Designing a minibinder for a head-tail joining protein

The target is a head-tail joining protein from Phyllobacteriaceae, possibly a single domain of it. The site combines a helix near the start of the chain with neighboring strands and loops, and the binder is a helical protein of 63 residues.

Target sequence: MAKSPLDAMKAQIAKGFKGKLRKGMIRRMVPGTGVDDFGDPVGMVPADFSFEGIRESFDASWAASAGIPSTDVGILVLLGSTAVEPKQGDTVQIEGMWHQVRRVLDIDPAGASMRLQAYEVSAP

Starting binder: SKEEYRRALEEFKRKAASGEVSPEALLLEVAELILRFADSLSAQELVSFMREMMRAVREAEER

Backbone model:
């Protein structure tokens, strides 16, 4: 089955950024393999997914009008560089720091990149 | 060069706004331009370049 034109374009965009962005980690809490006496999952475990991206500042004027706290940063994620799409609830390590994802701000029309709003936290 | 990428961005925006090029074709051009200018731009500049082109595509799709 042939890949879609958009899938091929995502790979080309990732190729253009190769070696220019930072390597990071997306951490998502997923159900563990343990179960209680009723067969229901107990406990959550971290699942880690690598990505390429970069931490960035928001434009101050835009951030103020959008109600974004001054402590929040943007994180660009190349979606072709990772197995999962980040979402609210995930934590993201990039440039040596862990961040709590507050929300997904934007996904480009090709689905090649995503912009996250996040703030620094201690390592989960 | 950096001057060349700015001209390329302005031409891309013009094509997107004019309706001369389909959004699908514009997206293929985004990838081509990113590859063309990758070695000339910093990471931040390349991100901004991509973001500006994608915004123009989004606006063209909304027409």
């Amino acid at each position: 089955m042939a890949k879609s034109p958009l899938d091929a374009m995502k790979a080309q965009i990732a190729k253009g950024f190769k070696g220019k962005l930072r390597k990071g980690m997306i951490r998502r809490m997923v159900p563990g393999t343990g179960v209680d006496d009723f067969g229901d999952p107990v406990g959550m475990v971290p699942a880690d997914f690598s990505f390429e991206g970069i931490r960035e500042s928001f434009d101050a004027s835009w951030a103020a009008s959008a109600g974004i706290p001054s402590t929040d940063v943007g994180i660009l994620v190349l979606l072709g560089s990772t197995a999962v799409e980040p979402k609210q609830g995930d934590t993201v390590q990039i440039e040596g720091m862990w961040h709590q994802v507050r929300r997904v701000l934007d996904i480009d029309p090709a689905g090649a990149s995503m912009r996250l709003q996040a703030y620094e936290v201690s390592a989960p | 060069s950096k001057e060349e990428y700015r001209r390329a961005l302005e031409e891309f925006k013009r094509k997107a706004a004019s309706g001369e090029v389909s959004p699908e074709a514009l997206l293929l051009e985004v990838a081509e331009l990113i590859l063309r200018f990758a070695d000339s731009l910093s990471a931040q500049e390349l991100v901004s370049f991509m973001r500006e082109m994608m915004r123009a595509v989004r606006e063209a799709e909304e027409r």

The binder's second helix lies along the target's helix, from M9 to F17, while its third helix crosses the target's F17 and reaches toward P109. All structures and binding effects here are computed, and experiments might show otherwise. Each candidate mutates the binder and is compared with the parent sequence, the best design up to that point.

Problem. Binder V47, in the third helix, rests against target F17 and L76. What does V47→H do?

Solution. It is predicted to be very harmful, leaving no reliable model of the complex. A larger, polar ring probably fits poorly against these hydrophobic side chains.

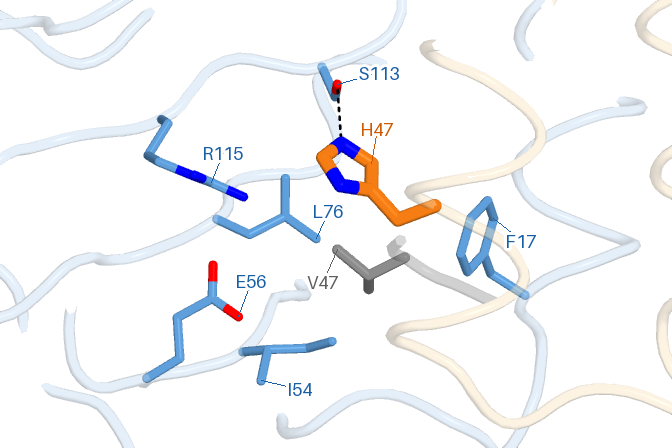
V47→H near target F17, I54, E56 and L76, with the old side chain gray, the new one orange and target residues blue. The close-ups each come from a single predicted structure, whose polar contacts are dashed; only those that persist from model to model count as bonds in the text.

Problem. How does V47→T fare against the same target pair, F17 and L76?

Solution. This mutation is predicted to be harmless, but the parent sequence stays. T47 only grazes target F17, I54, E56 and L76, while binder L28 settles against target M9. Threonine has nearly valine's shape, which may be why its polarity is tolerated.

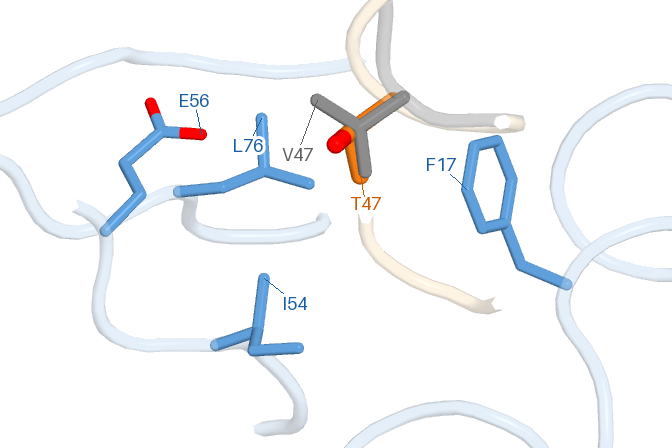
V47→T with target F17, I54, E56 and L76.

Problem. In the second helix, A31 touches target Q12, and I34 covers target I13, G16 and F17. What follows from A31→V with I34→R?

Solution. The pair is expected to hurt badly, and no dependable binding arrangement emerges. Burying arginine's charge is a plausible cause, though valine could also crowd the target's helix.

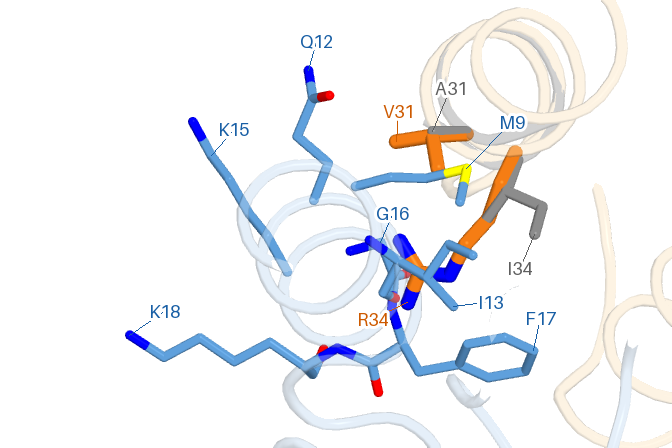
I34→R and A31→V, laid onto the earlier design's pose, near target Q12, I13, G16 and F17.

Problem. Binder L46 lies against target F17 and K20. R58 forms a salt bridge with target D106, hydrogen-bonds to the I107 backbone and leans on P109. What about L46→T with R58→Y?

Solution. This candidate is computed to be highly unfavorable, and its placement is uncertain. Threonine offers less hydrophobic surface and tyrosine cannot form a salt bridge, so either could contribute.

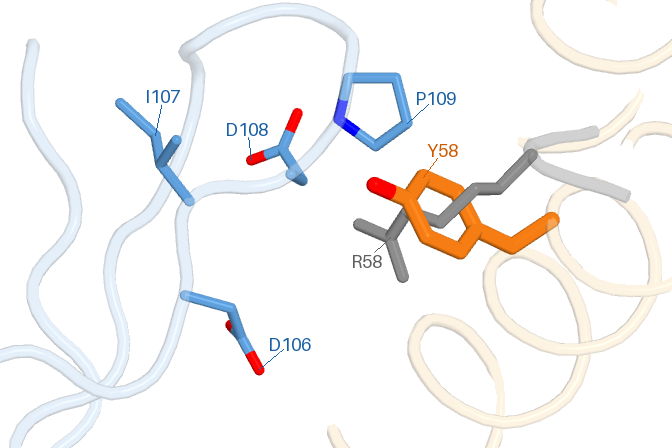
R58→Y with target D106, I107, D108 and P109.

Problem. Binder L28 brushes target M9, and L35 sits against target Q12 and K15. What happens with L28→A and L35→F?

Solution. Together they are predicted to be severely harmful, with no trustworthy complex to inspect. The rigid ring may not fit where leucine does, but the alanine's part is unknown.

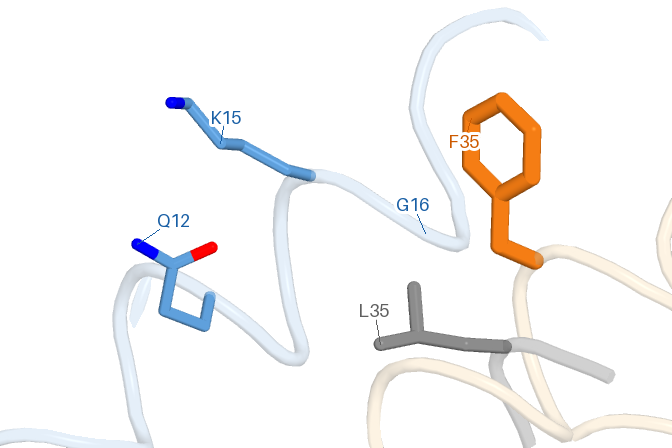
L35→F with target Q12, K15 and G16.

Problem. Binder L41, in a loop, makes a backbone hydrogen bond to target K20. R51 pairs with target E56 but also lies against the like-charged R115. How do L41→W and R51→E fare?

Solution. They are expected to hurt greatly, and the binder finds no convincing position. Glutamate might suit R115, but it would repel E56. The bulky tryptophan could also disturb the binder's loop.

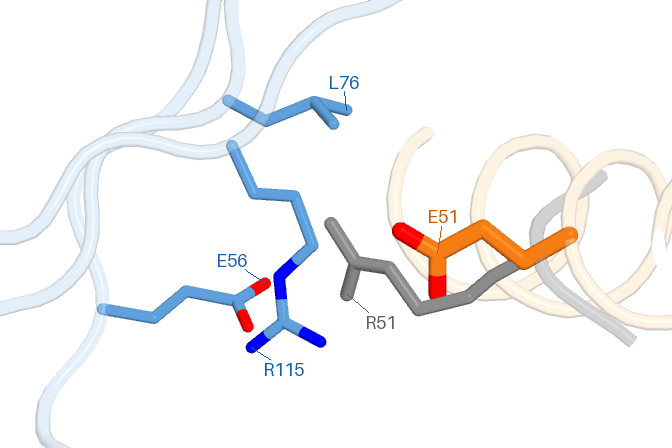
R51→E with target E56, L76 and R115.

Problem. Binder L27 touches target M9 and A110, and I34 covers target I13, G16 and F17. What comes of L27→M with I34→L?

Solution. The result is computed to be strongly unfavorable, without a reliable bound structure. Both residues remain hydrophobic, which suggests that shape matters at one or both positions.

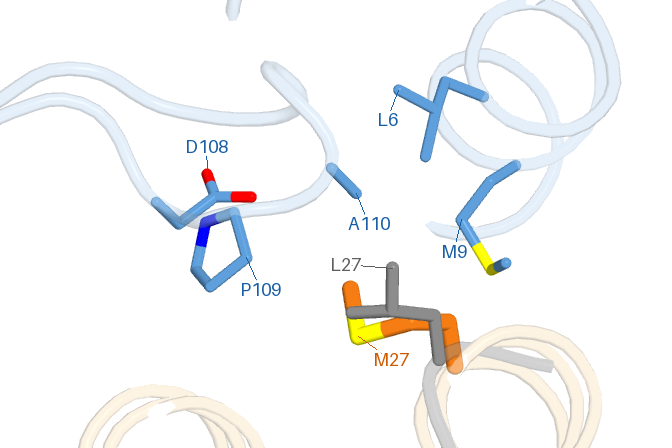
L27→M with target L6, M9, P109 and A110.

Problem. Now combine L27→F, beside target M9 and A110, with R58→Y, at the salt bridge to target D106. What is the effect?

Solution. The combination is expected to hurt. F27 keeps the leucine's partners and adds target L6, and binder E24 reaches target P5. Y58 retains only P109, which binder M54 leaves. The lost bonds to D106 and I107 may outweigh the added packing, although neither mutation is tested alone.

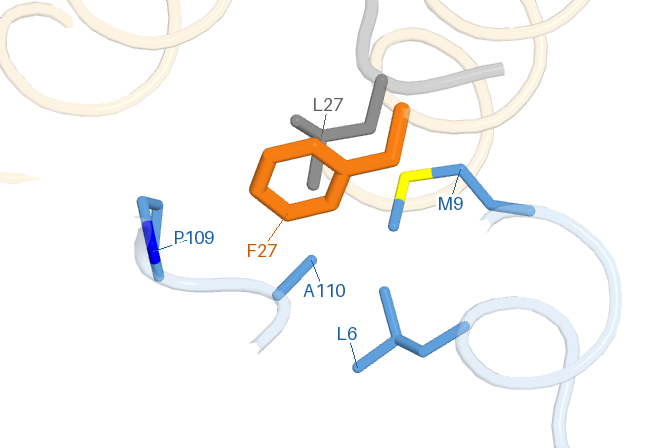
L27→F with target L6, M9, P109 and A110.

Problem. Binder R51 is attracted by target E56 and repelled by target R115. What does the neutral R51→M do?

Solution. The prediction is that it is harmful. M51 makes only glancing contact with target D106, S113 and R115, though binder M50 gains target I13. The salt bridge seems to be worth more than the repulsion costs, which also fits the earlier glutamate candidate.

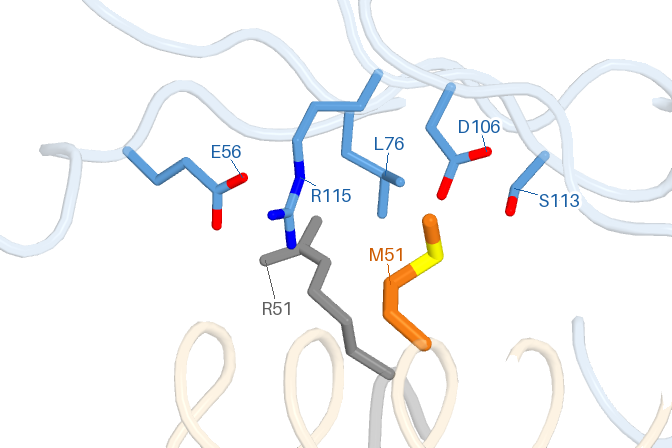
R51→M with target E56, D106, S113 and R115.

Problem. Binder D39, at the end of the second helix, has no lasting contact with the target. What about D39→P?

Solution. It is expected to help, and P39 enters the parent sequence. The proline has no steady partner either, so contacts do not explain the gain. It might stiffen the turn between A38 and L41, whose backbones both bond to target K20.

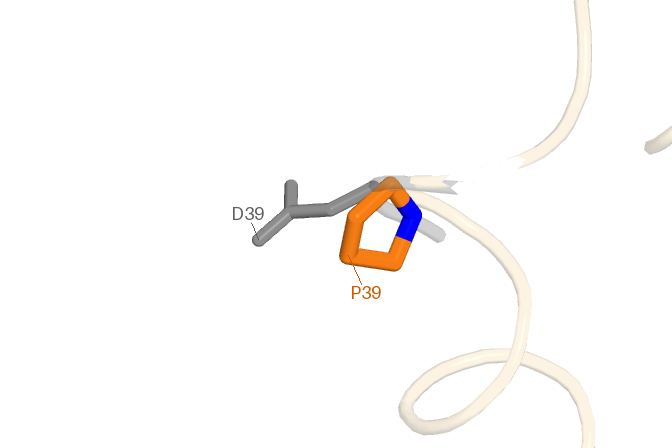
D39→P, with no target residue close enough to be drawn.

Problem. Binder L28 skims target M9, while A38 sits on target G16 and bonds through its backbone to K20. How do L28→F and A38→Q fare?

Solution. These mutations are computed to be unfavorable. F28 meets target P5 and M9, and Q38 adds hydrogen bonds to the target's G16 and K18 backbones while keeping the bond to K20. Yet binder L35 loses target Q12 and K15, so the larger side chains may pry the helices apart.

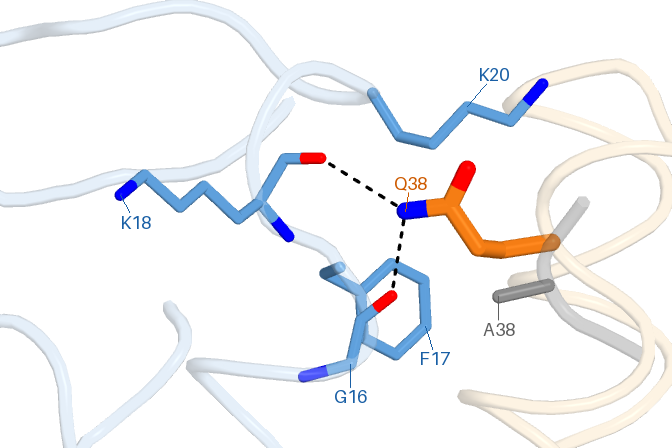
A38→Q with target G16, F17, K18 and K20.

Problem. Binder V47 rests on target F17 and L76, and E61 just reaches target P109. What follows from V47→I with E61→R?

Solution. The pair is predicted to be helpful, and both join P39 in the parent sequence. The contacts hardly change. Isoleucine may fill the hydrophobic patch more fully, and arginine may suit the acidic region around target D106 and D108, but the credit cannot be divided.

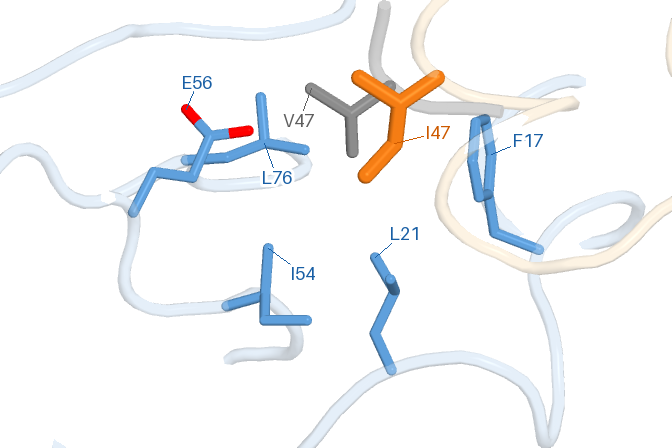
V47→I with target F17, L21, I54 and L76.

Problem. Binder I34 covers target I13, G16 and F17, next to L35 on target Q12 and K15. What do I34→V and L35→H do?

Solution. They are expected to hurt considerably. V34 no longer reaches I13, and H35 merely grazes G16. Binder L27 and A38 also lose packing. New bonds from binder Q44 to target E56 and from binder R51 to target D108 apparently cannot offset the looser fit.

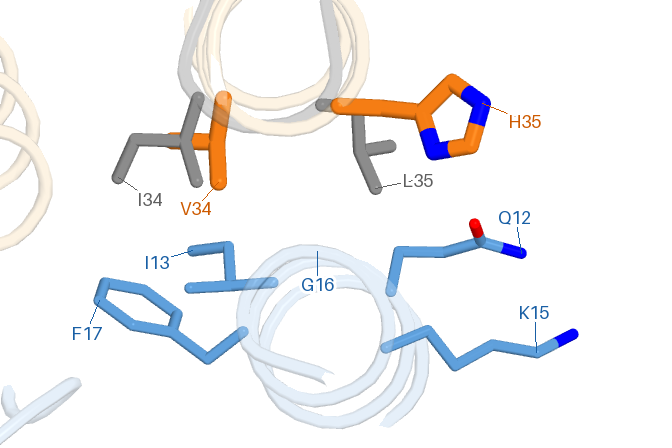
I34→V and L35→H with target Q12, I13, K15, G16 and F17.

Problem. In the current parent sequence, L27 touches target M9, P109 and A110, and R58 bonds to target D106 and I107. What about L27→E with R58→F?

Solution. This candidate is predicted to be very harmful. E27 keeps only M9, F58 keeps only P109, and binder R51 loses its salt bridge to target E56. A charge on a nonpolar patch and a ring in place of a charged anchor probably both cost something.

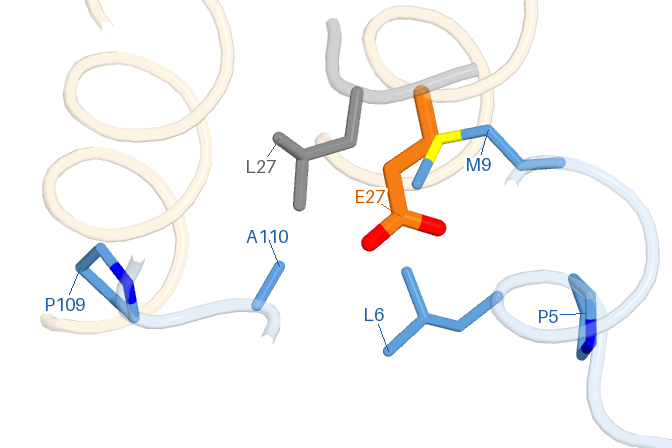
L27→E with target L6, M9, P109 and A110.

Problem. What does L35→H do alone, where the leucine meets target Q12 and K15?

Solution. It is computed to be strongly unfavorable. H35 hydrogen-bonds to the Q12 backbone and touches K15 and G16, but binder L27 loses target P109 and A38 loses G16. Histidine alone could thus account for the earlier loss with I34→V, perhaps by shifting the helix.

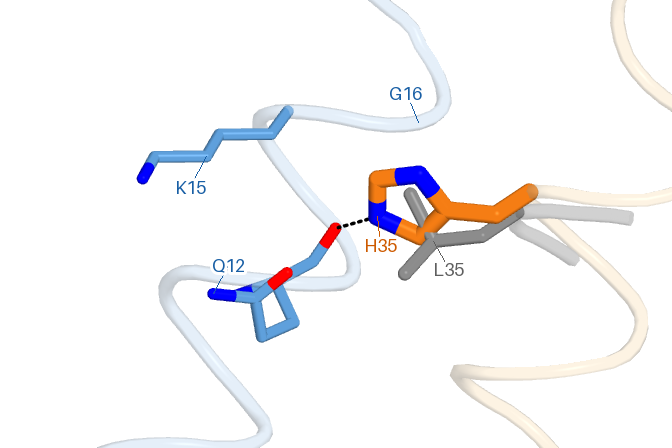
L35→H with target Q12, K15 and G16.

Problem. How does the flexible, charged L35→K fare against target Q12 and K15?

Solution. Lysine is expected to hurt badly. It holds no steady contact, and binder L27 and A38 lose the same partners as with histidine, although R61 bonds to the target's P109 backbone. Target K15 may repel it, but the results at this position more broadly suggest a need for leucine's shape and hydrophobicity.

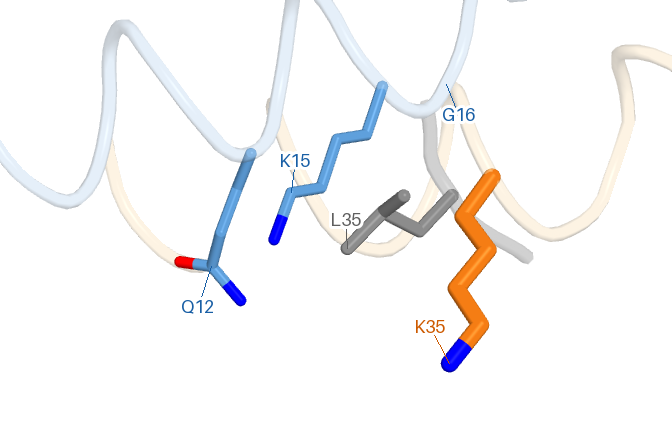
L35→K with target Q12, K15 and G16.

Problem. Binder L28 now lightly touches target P5 and M9. What is the effect of L28→E?

Solution. The mutation is predicted to be harmless, and the parent sequence is retained. E28 still brushes M9. At the rim of the interface, its charge can probably remain in water.

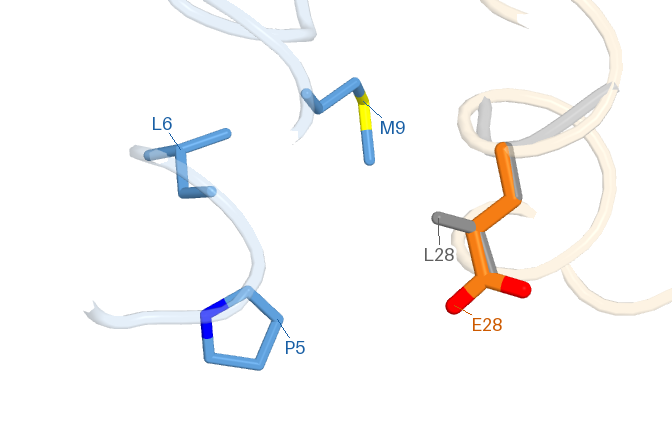
L28→E with target P5, L6 and M9.

Problem. Binder I34 spans target I13, G16 and F17, and V57 lies on target P109. What happens with I34→L and V57→L?

Solution. The outcome is computed to be highly unfavorable. L34 keeps only I13, L57 loses steady contact, and binder R58 gives up its bonds to target D106 and I107. Both candidates carrying I34→L fare very poorly, hinting that isoleucine's branching matters, though each has another mutation.

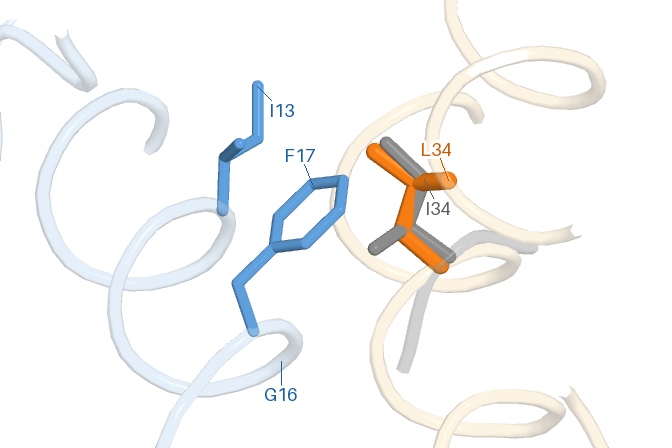
I34→L with target I13, G16 and F17.

Problem. Binder E3 and Y5, in the first helix, make no steady contact with the target. What do E3→G and Y5→H do?

Solution. They are expected to help, and both enter the parent sequence. Neither new residue engages the target, so the contacts leave this gain unexplained.

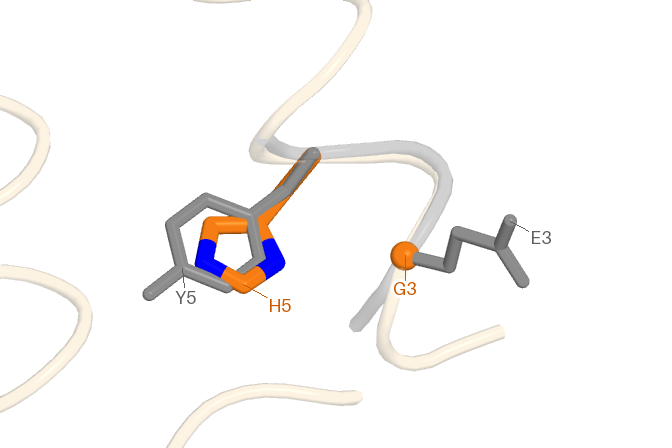
E3→G and Y5→H, with no target residue close enough to be drawn.

The best design carries E3→G, Y5→H, D39→P, V47→I and E61→R. It is predicted to be far better than the start, with a confidently modelled interface.

Final binder: SKGEHRRALEEFKRKAASGEVSPEALLLEVAELILRFAPSLSAQELISFMREMMRAVREARER

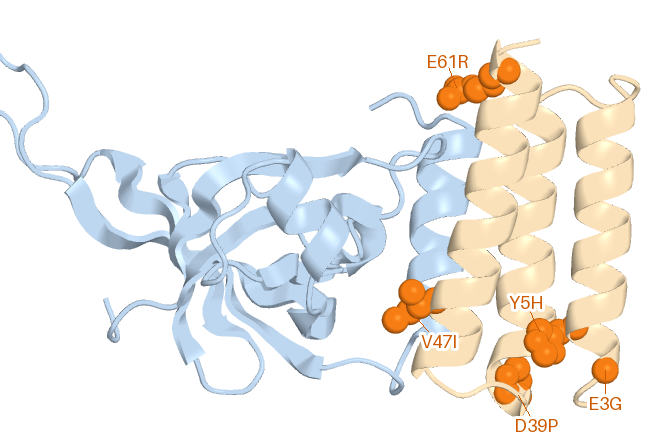
The final complex, with the target pale blue, the binder pale orange and side chains that differ from the start as orange spheres.

The predictions favor a closely fitted hydrophobic face on the binder. I34, L46, I47 and M50 surround target F17, L35 lies against target Q12 and K15, and L27 bridges target M9 and the P109 loop, which binder M54 and V57 also cover. A small A38 sits over target G16, and the backbones of binder A38 and L41 hold target K20, with proline favored at 39.

They also favor arginines at binder positions 51 and 58, paired with target E56 and D106. Position 28 tolerates a charge, and 47 tolerates threonine. The predictions argue against histidine at 47, histidine or lysine at 35 and removing the charge at 51. Less directly, they discourage replacing L27, I34 or R58, or adding contacts at the expense of the existing packing.